# Minibinder mutations against a bacterial DUF2199 protein

The target was a bacterial DUF2199 domain-containing protein.

Target sequence: MTKPLNQPPDGFTCAVCGEYHKGLPLDVAFGAPIYWDQIPEAERTARGELTPDFCAIDDRDFFVRGLIEIPIVDSDQFFVWGIWTSLSRKNYSRLIDLWRDPKIVDEPPYFGWLANKLPGYPDTLNLKTNVQSRNVKWRPYVTLEPIDHPLALEQRDGISFARVQEITALTLHPEKL

Starting binder: QRAISEEDLTEEERRLLERLVDAHDEGEDPEKILDEYLERYGKDNLIRALYRIEDVLDEEIVLKQVVRTFREELEQ

All structures and binding outcomes here were predicted by computation, and none was measured.

## The loop facing target R60 and D61

Round 1 introduced E60G into the starting binder, and computed binding went up. The glutamate had formed a salt bridge with target R60, whereas glycine only grazed target R60 and D61. Binder E59 also lost its bridge to R60, and binder V62 stopped packing against D61. These losses did not explain the gain, though glycine may have let the loop bend more comfortably. E60G was carried forward.

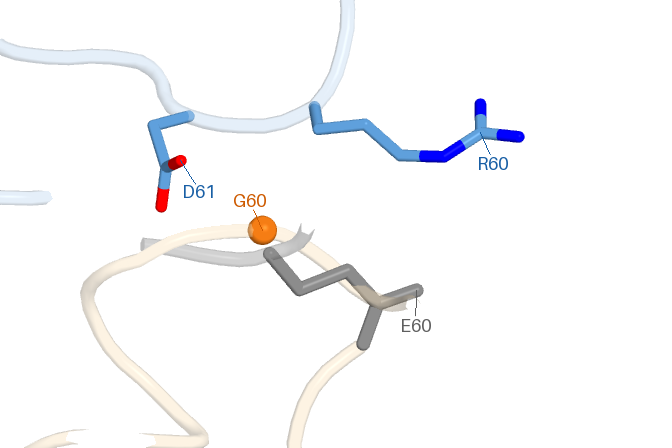
E60G beside target R60 and D61, with the old side chain in gray, the new in orange and target residues in blue. These views use one predicted model apiece and draw its polar contacts as dashes; a bond that most other predictions lack is treated as absent in the text.

## The helices around target W113

Round 2 combined D25S, E26H, G27Q and V62Y, and the modelled interface deteriorated sharply. Binder V62, in helix 4, had nestled against target Y35, F63, S86 and W113, while binder E26, in helix 1, had paired with target K90. The variant could not be placed reliably and was dropped. Tyrosine may have been too large for the valine's site, but the other mutations could also have contributed.

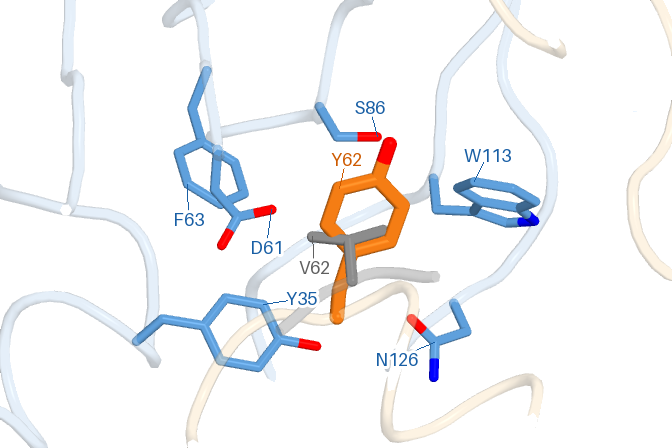
V62Y among target Y35, D61, F63, S86, W113 and N126.

With L20I and P30A, round 3 gave a binder that was more likely to bind, by the model. Position 20, in helix 1, had no lasting target contact before or after. In helix 2, proline had rested against target W113, which alanine only brushed, and binder V62 regained its packing against target D61. The smaller residue may have let the binder settle differently, although neither mutation was tested alone. Both joined the best design so far.

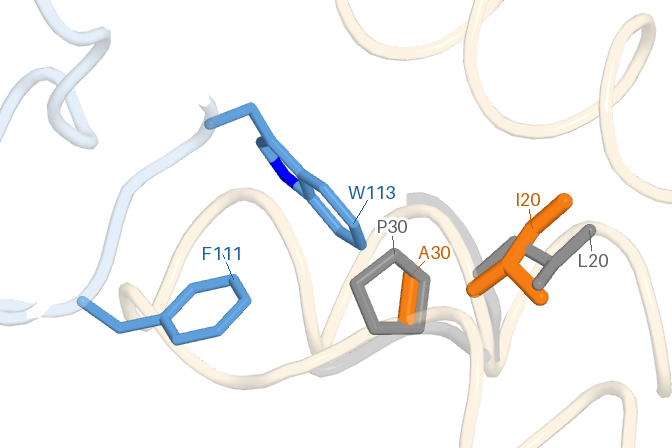
P30A and L20I, shown with target F111 and W113.

## The loop and its junction with helix 4

Round 4 tried D22E, D25E, G60D and V66I together, and computed binding fell steeply. The helix 1 mutations had little contact with the target, and I66 lay against target W113 as valine had. Binder D60 reached target R60 but sat near the like charge of target D61. Despite new backbone hydrogen bonds elsewhere, binder I61 lost its own to D61, and binder E31 stopped packing against target W113 and K128. Repulsion may have unsettled the loop, but no mutation could be singled out. None was kept.

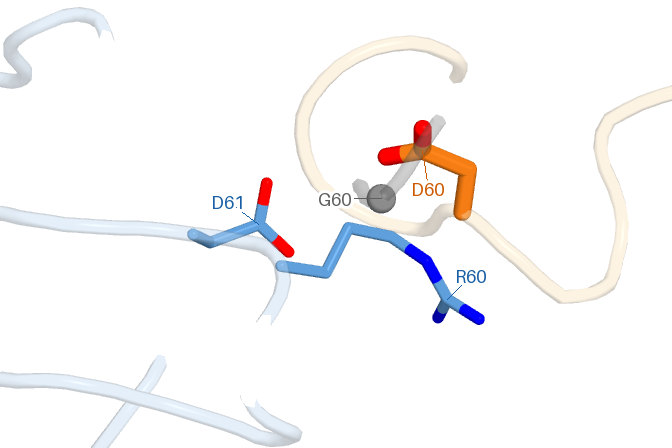
G60D next to target R60 and D61.

V62N, alone in round 5, was computed to be strongly unfavorable and was discarded. Valine had contacted target Y35, D61, F63, S86 and W113, and with asparagine no dependable binding arrangement emerged. Since the two side chains are similar in size, the likely problem was a polar amide in a largely aromatic site.

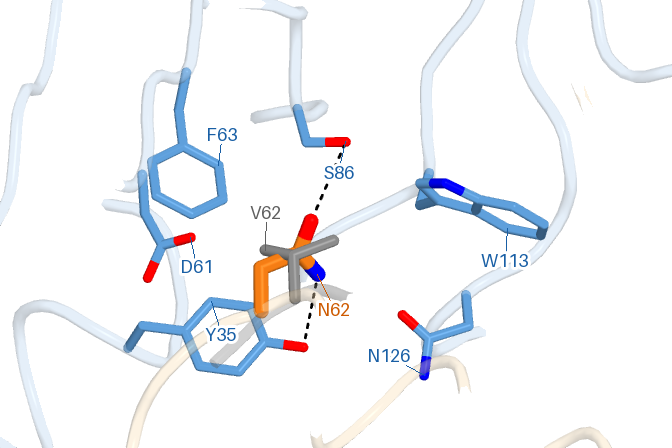
V62N with target Y35, D61, F63, S86, W113 and N126.

In round 6, G60W left computed binding about where it was. Tryptophan leaned on target R60, binder E59 recovered its salt bridge there, and binder I61 packed against target D61. The added contacts brought no net benefit, so glycine stayed.

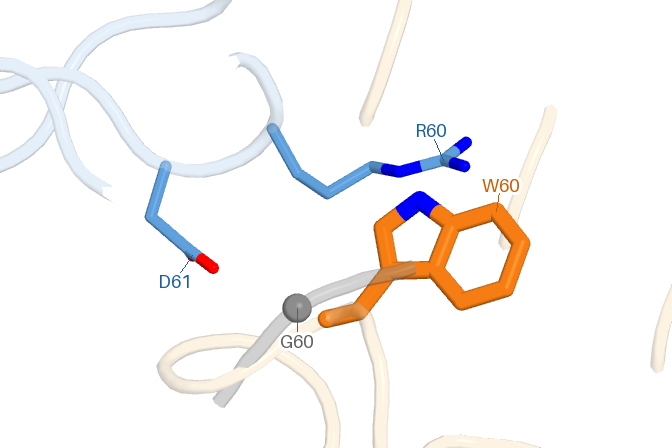
G60W near target R60 and D61.

Round 7 paired E26D with V62R, making the binder far less likely to bind, by the model. No trustworthy complex was predicted. Arginine would have put a long, charged side chain where valine met the target's aromatic rings, and the shorter aspartate might have struggled to reach target K90. The pair was rejected.

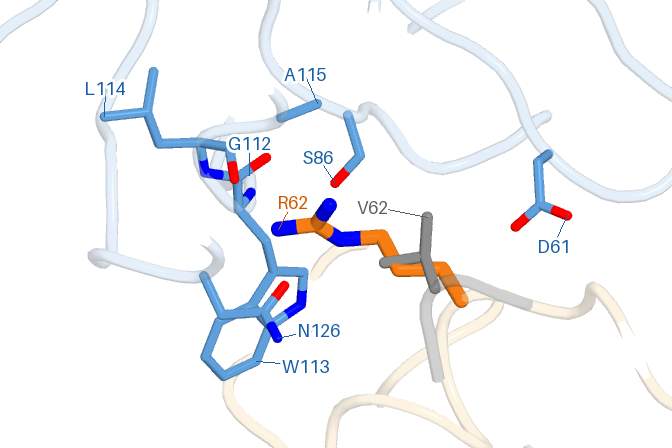
V62R laid onto the earlier design's pose, with target residues including D61, S86, W113 and N126.

## The patch at target F111, W113 and K128

E28A and T69V came in round 8, and the modelled interface deteriorated. Before and after, binder loop position 28 only skimmed target F111, as helix 4 position 69 did target N126. Binder E31, however, lost its packing against target W113 and K128 and came near the negatively charged target E145. The cost may have been indirect, and both mutations were left behind.

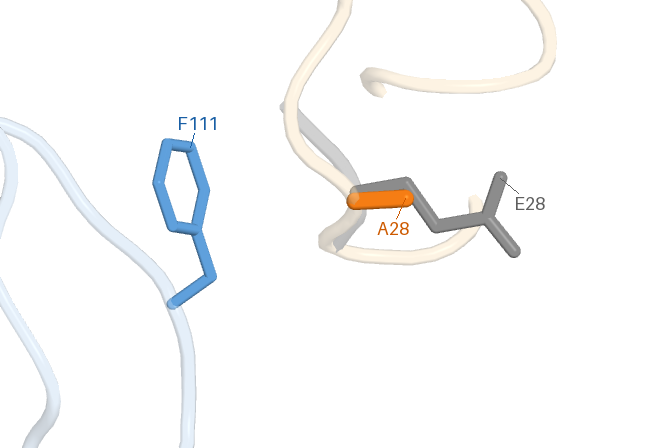
E28A beside target F111.

Round 9 tested E31P, and computed binding went down by a wide margin. The helix 2 glutamate had lain against target W113 and K128 and formed a salt bridge with the lysine. Proline retained only the W113 contact. Losing the charge pair was a plausible cause, though proline could also have strained the backbone. E31 was retained.

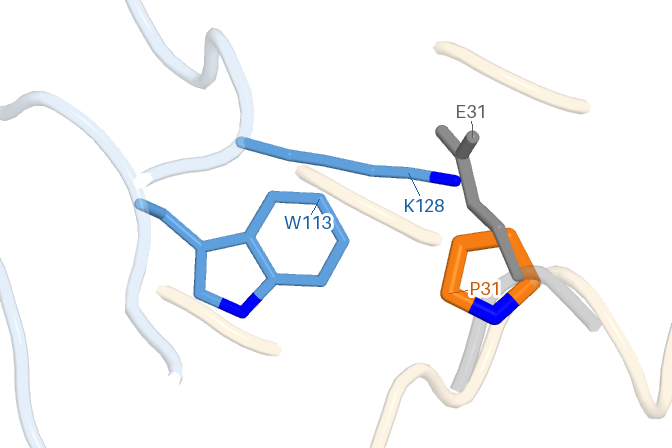
E31P with target W113 and K128.

## The charged surface around target R60

G60D by itself, in round 10, was computed to be roughly neutral and was not adopted. Aspartate made a salt bridge with target R60 that glycine could not, and binder I61 gained packing against target D61. This mutation alone therefore did not account for the drop in round 4.

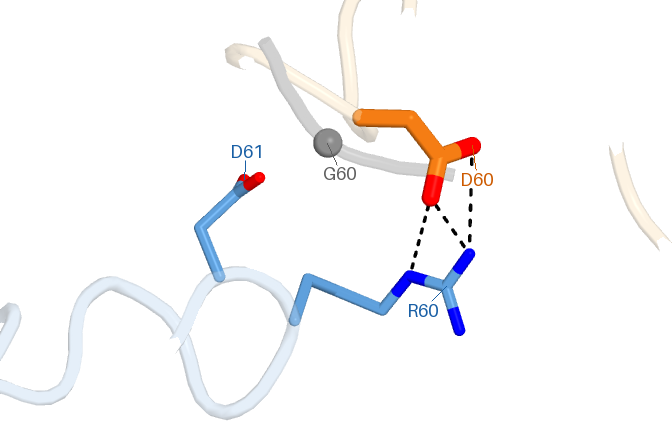
G60D facing target R60 and D61.

Round 11 combined G60D with I61S, and computed binding again held about level. Binder D60 formed salt bridges with target R47 and R60, though near the like charge of target D58. At binder position 61, serine traded isoleucine's contact with target Y35 and backbone hydrogen bond to target D61 for contact with R60. The binder's own D58 also paired with R60, while its E31 and V62 lost packing against target W113, and E31 against target K128. Gains and losses apparently cancelled, and the best design so far stood.

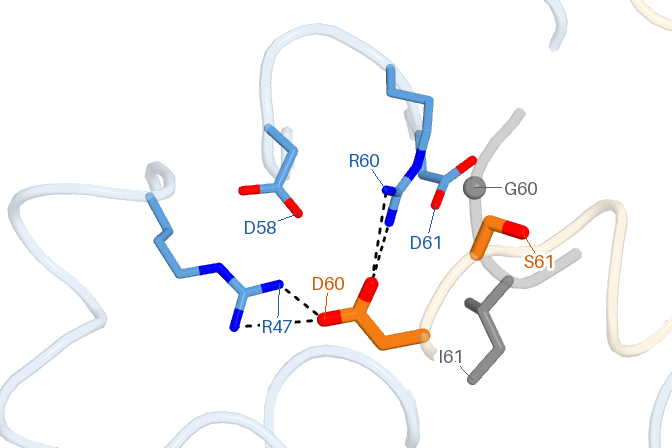
G60D and I61S with target R47, D58, R60 and D61, the old binder laid onto the new pose.

## The surface from target W113 to Y35

After A30S in round 12, the binder was less likely to bind, by the model. Alanine's light touch on target W113 disappeared, as did binder E31's packing against that ring. A hydroxyl may have suited this spot less well than a methyl group, or serine may have destabilized helix 2. Alanine remained.

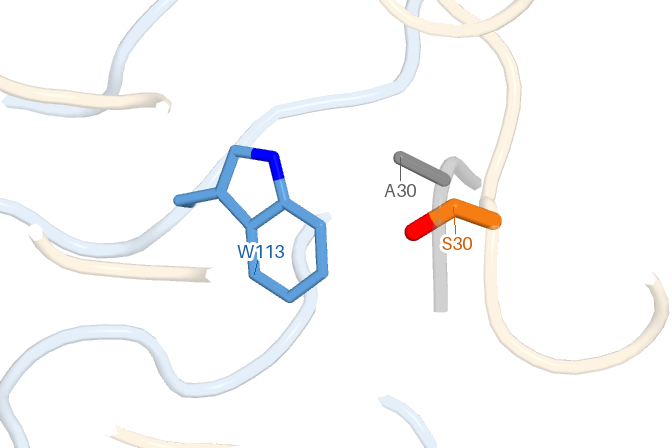
A30S near target W113.

Round 13 brought S5T, L46T, I61S and V66I, and the modelled interface improved. Binder positions 5, in a loop, and 46, in helix 3, made no persistent target contact. Position 61 again switched from target Y35 and D61 to target R60, where binder D58 gained packing and a salt bridge. Binder I66 kept valine's contact with target W113, while binder E31 and V62 lost their packing there. The larger isoleucine may have compensated, but the credit could not be divided. All four mutations were carried forward.

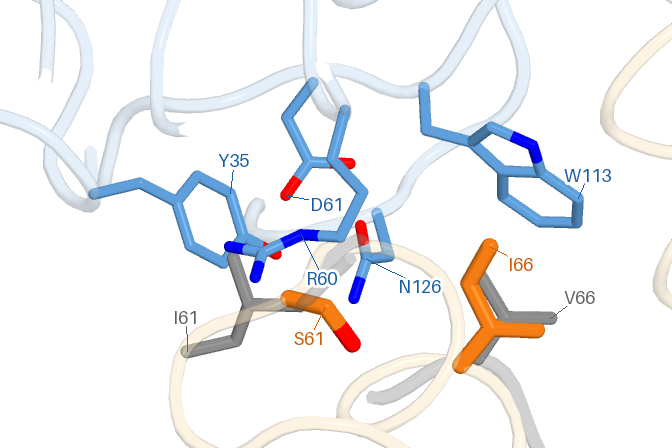
I61S and V66I with target Y35, R60, D61, W113 and N126.

The round 14 set of D25S, A30N, Q65R and I66Q was computed to be unfavorable. Binder positions 25 and 30 stayed in marginal contact. In helix 4, R65 added target N126 to the existing contacts with target Y35 and L125, and Q66 still met target W113. Further contacts appeared elsewhere, so lost packing was no explanation. Polar amides beside W113 may have been a poor substitute for hydrocarbon side chains. The set was dropped.

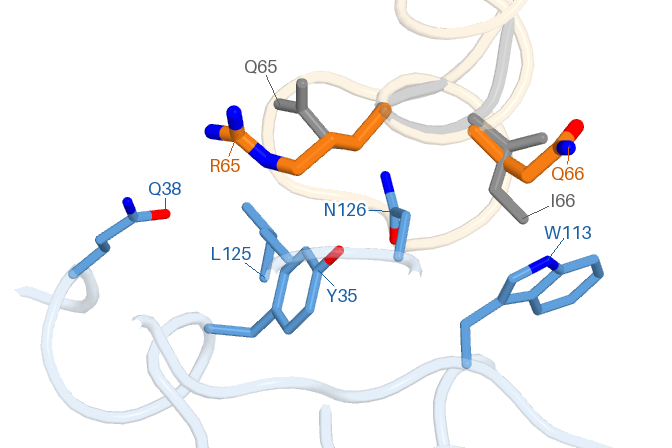
Q65R and I66Q with target Y35, Q38, W113, L125 and N126.

Round 15 applied G27F, E31L, E59D and V62K, and computed binding plunged. The variant had no reliable placement and was not kept. Leucine could not reproduce binder E31's salt bridge with target K128, and lysine brought charge to the valine's site by target Y35 and F63. Both were plausible causes, although the two loop mutations could not be excluded.

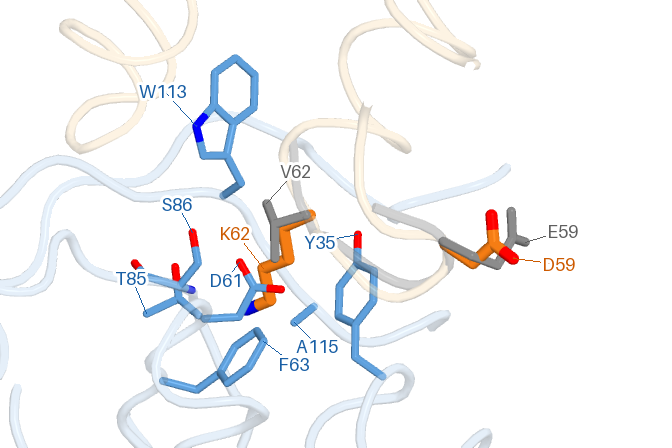
V62K and E59D laid onto the earlier design's pose, with target residues including Y35, D61, F63, S86 and W113.

## The whole interface

The best design overall came from round 13 and carried S5T, L20I, P30A, L46T, E60G, I61S and V66I. Its computed binding was far above that of the start, and its interface was predicted with confidence.

Final binder: QRAITEEDLTEEERRLLERIVDAHDEGEDAEKILDEYLERYGKDNTIRALYRIEDVLDEGSVLKQIVRTFREELEQ

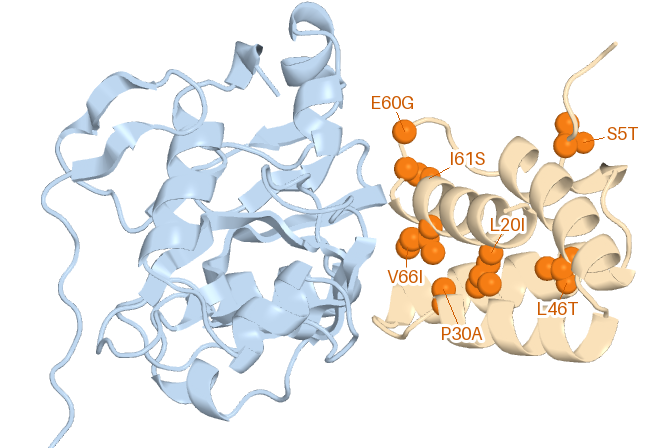
The final complex, with the target in pale blue, the binder in pale orange and side chains that differ from the start as orange spheres.

The predictions favored a compact, nonpolar valine at binder position 62, set against target Y35, F63 and S86 with a backbone hydrogen bond to target D61. Nearby, binder I66 covered target W113, and binder Q65 lay against target Y35 and L125. Acidic binder residues met the surrounding positive charges: E26 paired with target K90, D29 and E31 with target K128, and D58 with target R60. Small residues served at binder positions 30, 60 and 61, although position 60 also tolerated tryptophan and aspartate.

The predictions disfavored asparagine at binder position 62, proline at 31 and serine at 30, each tested alone. Bulky or charged residues at 62 and glutamine at 66 also looked best avoided, though that evidence came only from combined mutations. Extra contacts with target R60 did not by themselves raise computed binding.